Researcher: The target is a bacterial DUF2383 domain-containing protein, with this sequence: MTDDKSKVISDLEYDLLTVLQNKAEAIQTYESYIEDAQQANSQPCVELLQRLREQDKQQAQEIRRHLQEVMQKGKM

The starting design is a 76-residue minibinder: SISKEMILEVIMVSAPLRLRDNNGREFDGYFLTVIRDPDGKRYRFIFVTESGAIRTIIVPESEAEEFIERLKEAAQ

Modelled complex:
């Protein structure tokens, strides 16, 4: 077992990946929250959580695109 | 385990991948990221389709690095 990282990544790459992973976790978690809101018969909360999940999806894709650009320039 | 460097390498794969989910359904998608499943023993690989839908493939920890290599090979 090792916890050593052998590659050098920039602070910017690390930060963007961290934000991306946080968004991905939220997207997955919202599905459970939406089910909970449905079981509670709260349509307003269902609609809110669906909108929040969609926003995180769009933001995650945007972050991915920027991360690709940063990695291309940073790997030159 | 999966390092941030491994994740970044797969993120650089820009072409859509033809994938099969855990229920046997095929889809085309771009790799978004991978996060640990809530049970702590599996990884959840997250993809986005061209229409913006989120798809996931759950892979046991022991198989995750091989799955990453297959993703990189499939993009070539």
């Amino acid at each position: 077992m090792t916890d050593d990282k052998s590659k050098v990544i920039s602070d910017l790459e690390y930060d963007l990946l961290t934000v991306l992973q946080n968004k991905a976790e939220a997207i997955q978690t919202y599905e459970s929250y939406i089910e909970d809101a449905q079981q509670a018969n709260s349509q307003p909360c269902v609609e809110l959580l669906q909108r929040l999940r969609e926003q995180d999806k769009q933001q995650a894709q945007e972050i991915r695109r920027h991360l690709q650009e940063v990695m291309q320039k940073g790997k030159m | 385990s999966i390092s941030k460097e491994m994740i970044l390498e797969v993120i650089m794969v820009s072409a859509p991948l033809r994938l099969r989910d855990n229920n046997g359904r095929e889809f085309d998608g771009y790799f978004l990221t991978v996060i640990r499943d809530p049970d702590g023993k599996r990884y959840r690989f997250i993809f986005v389709t061209e229409s913006g839908a989120i798809r996931t493939i759950i892979v046991p920890e022991s198989e995750a690095e091989e799955f990453i290599e297959r993703l990189k090979e499939a993009a070539q």

Where do the two meet?

Modeller: On a mostly helical surface of the target. The binder's first helix lies against target Ile9, Tyr14, Leu17, Leu67 and Met71. Its strands cover target Leu20, Ala24 and Ile27, and their backbone forms hydrogen bonds with target Gln21, Lys57 and Arg64. All the structures and binding effects here are computed, and only experiments could confirm them.

Researcher: What does V48H do, in the binder's third strand?

Modeller: It ranks worse than the start, which remains our working design. Val48 rests against target Gln61, whereas the histidine variant has no reliable placement on the target. A polar ring may be a poor substitute for a compact, branched side chain that suits a strand.

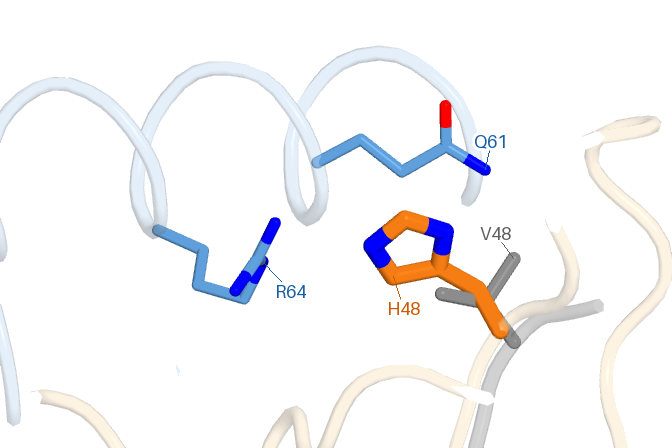
V48H is shown with the old side chain in gray, the new one in orange, and target Gln61 and Arg64 in blue. Here and below, any dashes link polar atoms that lie close in one sampled model; the discussion ignores those that don't recur across predictions.

Researcher: And T33V, in the second strand?

Modeller: The calculation disfavors it. Thr33 touches target Leu20, but with valine the complex becomes uncertain. Valine has nearly the same shape, with a methyl in place of the hydroxyl, so the hydroxyl probably has a role here.

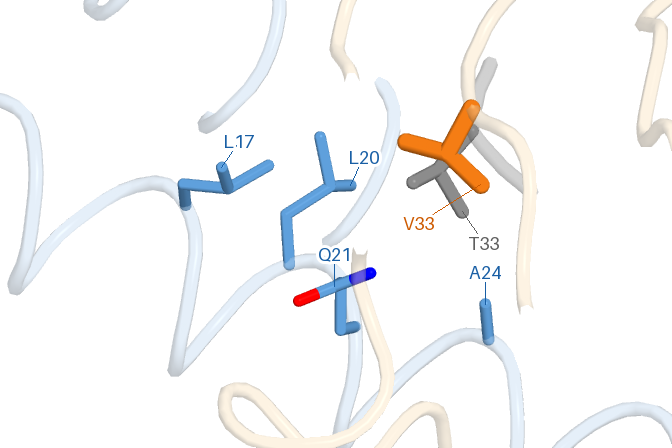
T33V is laid onto the earlier design's pose, beside target Leu17, Leu20, Gln21 and Ala24.

Researcher: How does I7S fare, in the first helix?

Modeller: It ranks far worse. Ile7 makes a hydrophobic contact with target Leu17, and no dependable bound arrangement emerges with serine. A small polar residue would presumably leave that leucine poorly covered.

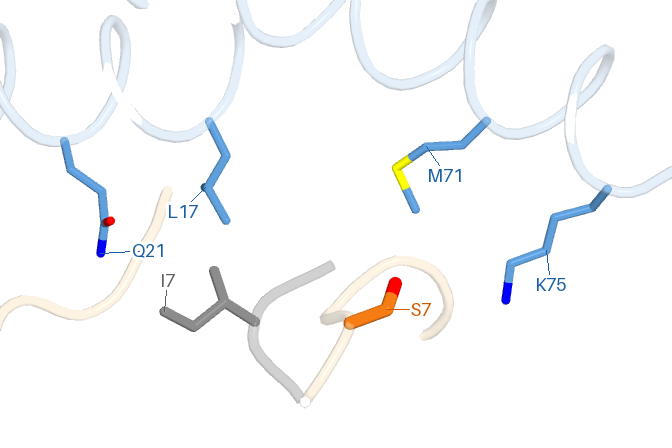
I7S is overlaid on the earlier design's pose, near target Leu17, Gln21 and Met71.

Researcher: What about V48I?

Modeller: It ranks about the same, so Val48 stays. Isoleucine keeps the contact with target Gln61 and also reaches Lys57. Elsewhere, the backbone of binder Val13 gains a hydrogen bond to target Gln68, while binder Leu32 loses its packing against target Leu20, Ala60 and Arg64. These changes may offset each other. Set beside histidine, the result suggests that position 48 prefers a branched aliphatic residue.

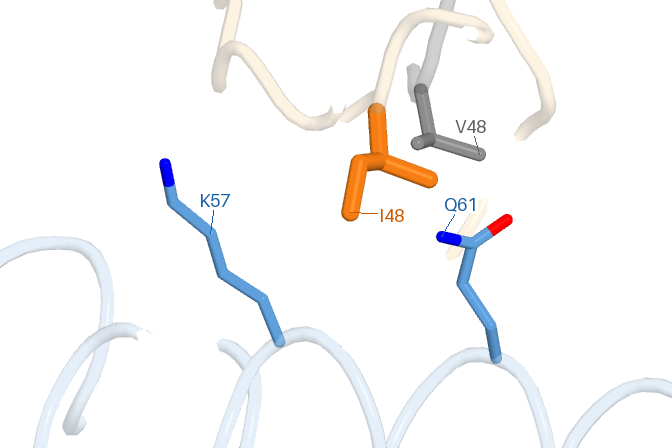
V48I appears with target Lys57 and Gln61.

Researcher: What happens with F31E, in the second strand?

Modeller: It is strongly disfavored. Phe31 hydrogen-bonds to target Arg64 through its backbone, and the glutamate variant cannot be placed with confidence. An acid near an arginine can look attractive, but a backbone bond says little about where the side chain points. The phenyl ring may instead help hold the binder's strand in position.

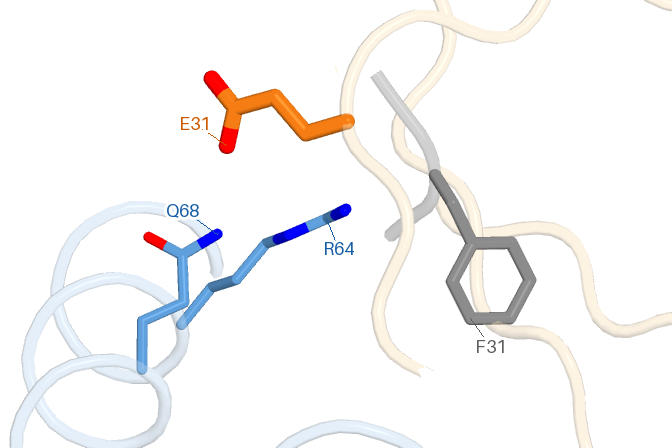
F31E is shown near target Arg64 and Gln68.

Researcher: And L8K, back in the first helix?

Modeller: That variant ranks worse. Leu8 nestles among target Ile9, Leu17, Leu67 and Met71, and with lysine the binder's position is unresolved. The likely cost is putting a charge into a hydrophobic patch.

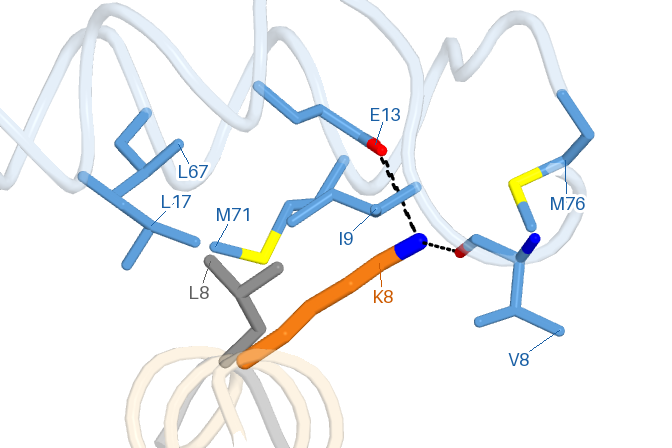
L8K is drawn among target residues including Ile9, Leu17, Leu67 and Met71.

Researcher: How does F31N compare with the working design?

Modeller: It ranks far worse. There is no trustworthy complex in which to check the backbone bond to target Arg64. Asparagine is neutral, so charge alone seems unlikely to explain the glutamate result. Both edits remove a large hydrophobic ring.

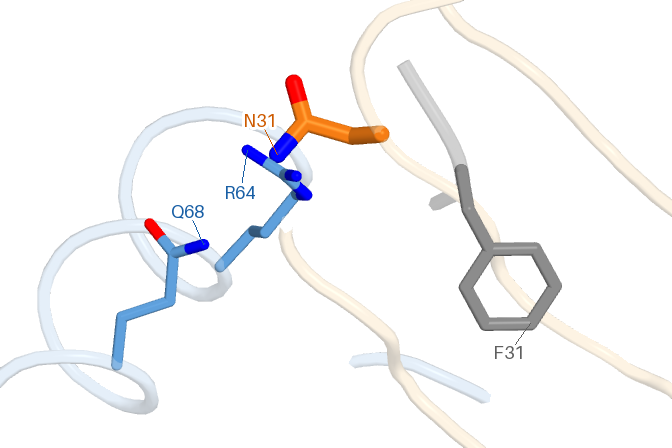
F31N is superimposed on the earlier design's pose, with target Arg64 and Gln68.

Researcher: What does I35L do, further along that strand?

Modeller: It is favored by the calculation and enters the working design. Ile35 lies against target Ala24 and Glu25, and leucine keeps those contacts while extending to Gln21. Nearby, binder Thr33 gives up its contact with target Leu20 and gains a hydrogen bond to Gln21. Moving the side chain's branch one carbon outward may let the strand settle better against the target helix. The new bond also fits the idea that the Thr33 hydroxyl is useful.

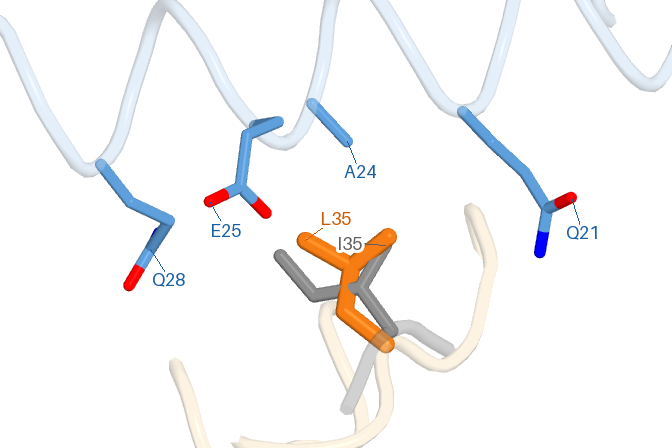
I35L is shown with target Gln21, Ala24, Glu25 and Gln28.

Researcher: With Leu35 in place, what about G52Y in the fourth strand?

Modeller: The calculation strongly disfavors it. The Gly52 backbone hydrogen-bonds to target Lys57, and the tyrosine variant finds no well-defined position. Glycine fits tight spaces and allows backbone angles that other residues resist, and either property could matter here.

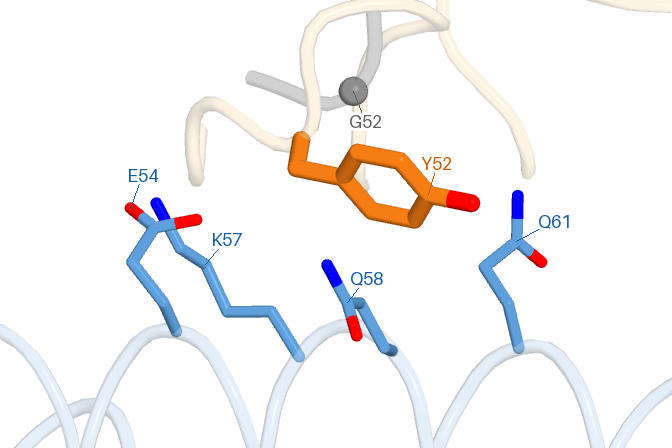
G52Y appears beside target Glu54, Lys57, Gln58 and Gln61.

Researcher: And A53S, next door?

Modeller: The ranking is essentially unchanged, and Ala53 stays. Alanine and serine both only graze target Lys57, so the added hydroxyl seems to have little to engage.

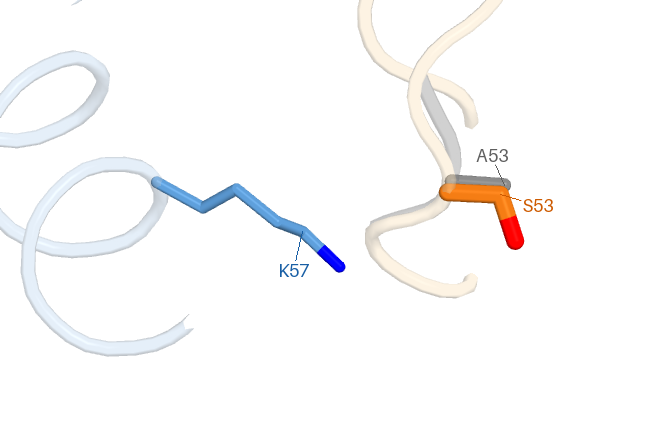
A53S is drawn with target Lys57.

Researcher: How does K4L fare, near the start of the first helix?

Modeller: It ranks worse. Lys4 lies along target Tyr14 and Leu17 and hydrogen-bonds to Gln21. Leucine keeps the packing, loses the hydrogen bond and reaches target Ile9, while binder Glu5 loses its own contact with Ile9. Extra hydrophobic contact from this position brings no net benefit, though the contacts do not establish what causes the decline.

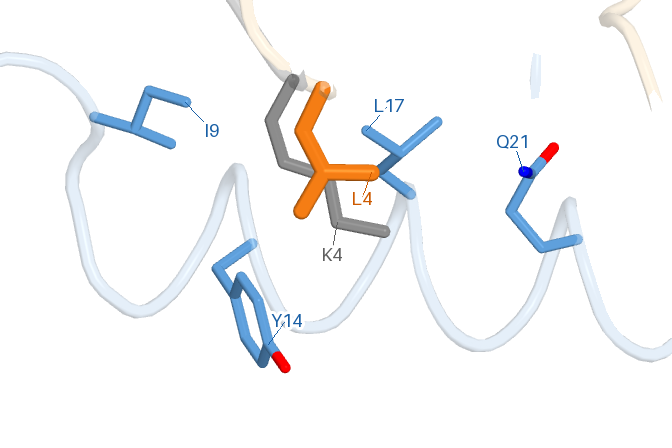
K4L is shown with target Ile9, Tyr14, Leu17 and Gln21.

Researcher: What is the result for F31W?

Modeller: It is heavily disfavored. Where phenylalanine supports a backbone bond to target Arg64, tryptophan yields no convincing complex, so an aromatic ring is not enough. With glutamate and asparagine also far worse, the position appears to need phenylalanine's particular size and shape, perhaps for packing within the binder.

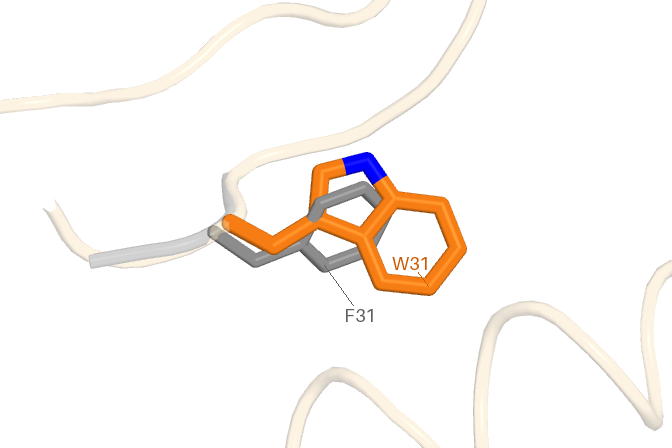
F31W is shown with no target residue close enough to be drawn.

Researcher: And Y30Q, one residue earlier in the strand?

Modeller: It ranks better, and joins I35L in the working design. Tyr30 leans on target Arg64, and Gln30 keeps that contact while adding a backbone hydrogen bond to the same arginine. Binder Val13 loses its backbone bond to Arg64, but binder Ser14 gains a hydrogen bond to target Gln68, and binder Thr33 regains contact with target Leu20. A slimmer, more flexible side chain plausibly lets the backbone fit better around the arginine.

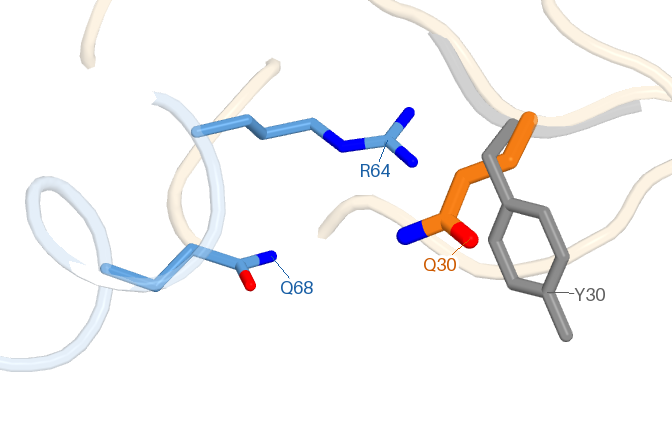
Y30Q appears with target Arg64 and Gln68.

Researcher: What does E66A do, in the binder's second helix?

Modeller: It comes out about level and is not carried forward. Neither glutamate nor alanine has any lasting contact with the target, which is consistent with a position outside the interface.

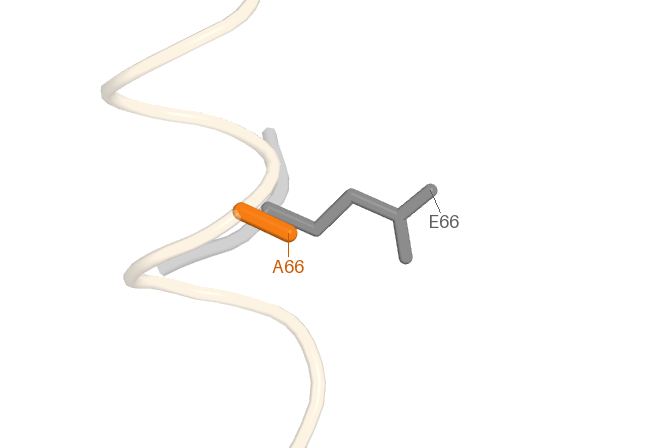
E66A is drawn without target residues, as none lies close enough.

Researcher: How about L35Y?

Modeller: The calculation disfavors it, so Leu35 stays. Tyrosine still covers target Ala24 and Glu25, but touches Gln28 in place of Gln21, and binder Thr56 gains a hydrogen bond to Gln28. Isoleucine and tyrosine both miss Gln21 and both rank below leucine, which suggests that packing toward Gln21 is what distinguishes leucine here.

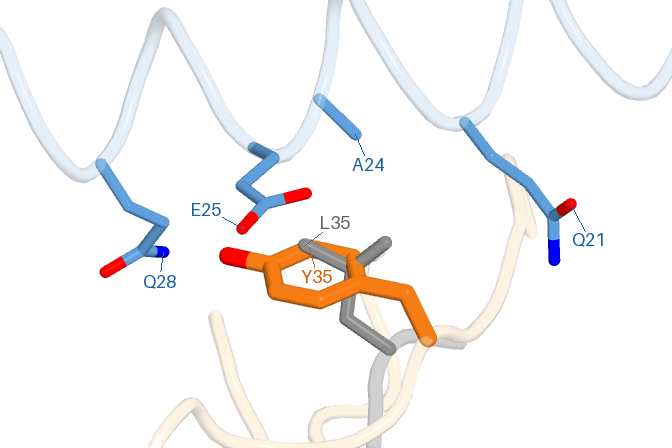
L35Y is shown beside target Gln21, Ala24, Glu25 and Gln28.

Researcher: What happens with K4P?

Modeller: It is favored, and the working design takes it alongside Y30Q/I35L. Proline only brushes target Ile9, Tyr14 and Leu17, giving up lysine's closer packing and its hydrogen bond to Gln21. Farther away, binder Arg44 recovers a contact with target Gln28 that it had at the start.

These contacts do not readily explain the gain. Proline is often comfortable in the first turn of a helix, so it may steady the binder's backbone. Since both proline and leucine lose the Gln21 bond, that loss alone does not seem to decide the outcome.

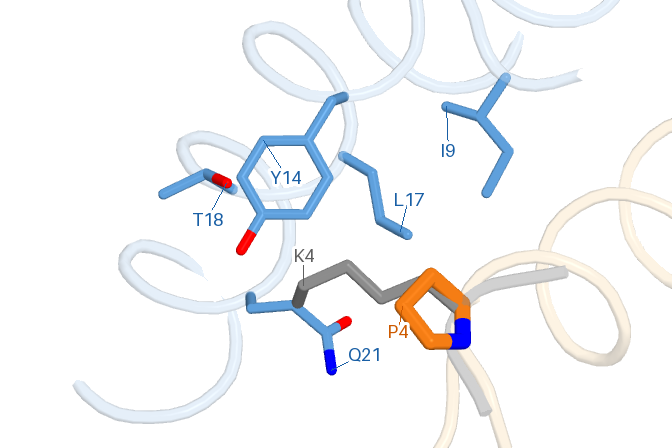
K4P is drawn with target Ile9, Tyr14, Leu17, Thr18 and Gln21.

Researcher: And Q30W?

Modeller: It ranks far worse. Gln30 has both packing and a backbone hydrogen bond with target Arg64, whereas tryptophan hardly reaches that residue. Binder Met12 picks up target Gln72, but binder Ile11, Ser14 and Arg44 lose their contacts with target Met71, Gln68 and Gln28, respectively. The bulky ring may shift the binder across much of the site, in keeping with glutamine also ranking above tyrosine.

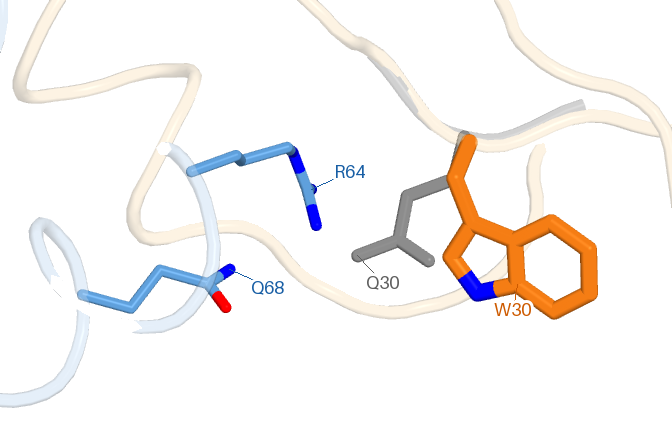
Q30W is shown near target Arg64 and Gln68.

Researcher: What does L32Y do, in the middle of the second strand?

Modeller: It is strongly disfavored by the calculation. In the working design, Leu32 sits among target Leu20, Ala60, Gln61 and Arg64, and with tyrosine no clear binding mode is predicted. Glutamine and arginine have carbon stems that can help line a nonpolar recess, and this one may be too tight for a long ring with a polar tip.

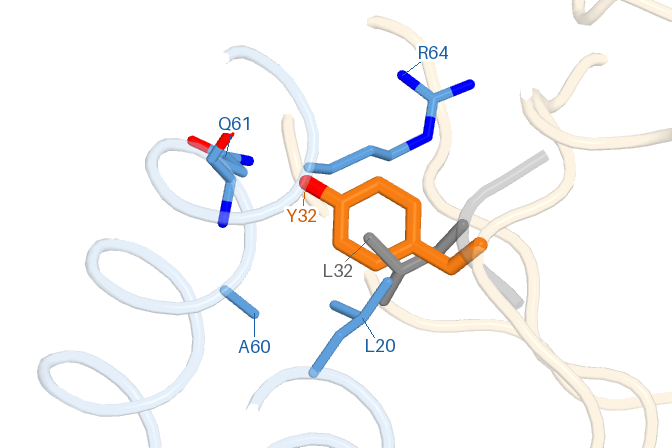
L32Y appears among target Leu20, Ala60, Gln61 and Arg64.

Researcher: And L32A?

Modeller: That also ranks far worse, with the binder's placement again in doubt. A methyl group probably cannot span the space that leucine fills between target Leu20 and Ala60. Taken with tyrosine, this points to a need for a closely matched size.

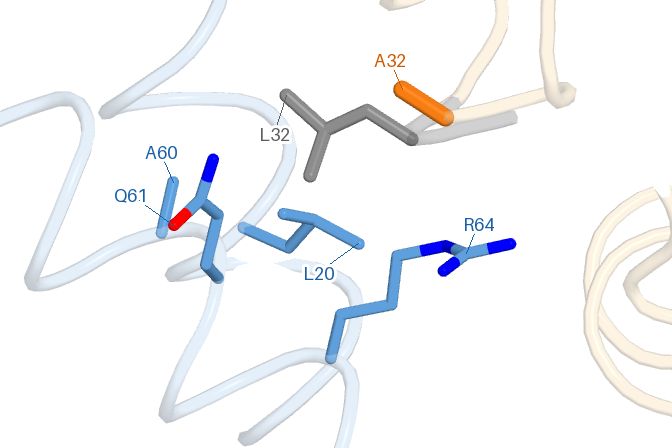
L32A is drawn with target Leu20, Ala60, Gln61 and Arg64.

Researcher: Which design is best overall?

Modeller: The one carrying K4P/Y30Q/I35L. It ranks far better than the start, and its interface is predicted with confidence. Its sequence is: SISPEMILEVIMVSAPLRLRDNNGREFDGQFLTVLRDPDGKRYRFIFVTESGAIRTIIVPESEAEEFIERLKEAAQ

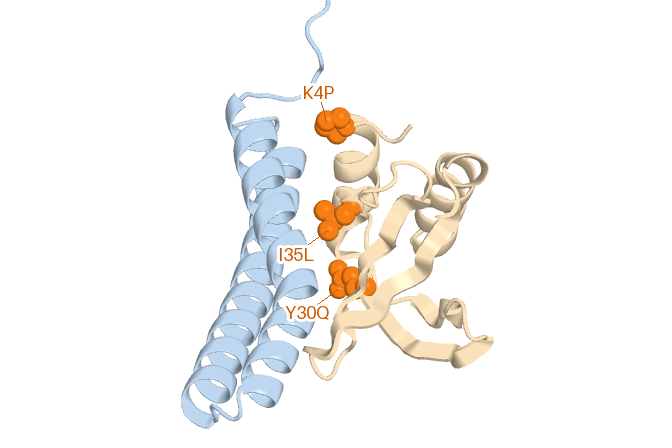
The whole final complex shows the target in pale blue and the binder in pale orange, with the K4P/Y30Q/I35L side chains as orange spheres.

Researcher: So what does this target want from a binder?

Modeller: The predictions favor well-fitted hydrophobic side chains surrounded by hydrogen bonds, many from the backbone. In the binder's first helix, that means keeping Ile7 and having Leu8, Ile11 and Met12 cover the target patch formed by Ile9, Leu17, Leu67 and Met71. Proline is preferred at binder position 4, despite touching little.

In the second strand, they favor a slender glutamine at 30 beside target Arg64, phenylalanine at 31, leucine at 32 between target Leu20 and Ala60, and threonine at 33 and leucine at 35 against target Gln21. In the later strands, valine or isoleucine suits position 48 beside target Gln61, and glycine suits 52 beside target Lys57.

They disfavor polar or charged replacements at binder positions 7, 8, 31 and 48, large rings at 30, 32, 35 and 52, and leucine at 4. They also weigh against enlarging Phe31, shrinking Leu32 or removing the Thr33 hydroxyl. Even where the contact is a backbone hydrogen bond, as at binder Phe31 and Gly52, predicted binding depends heavily on which residue is there.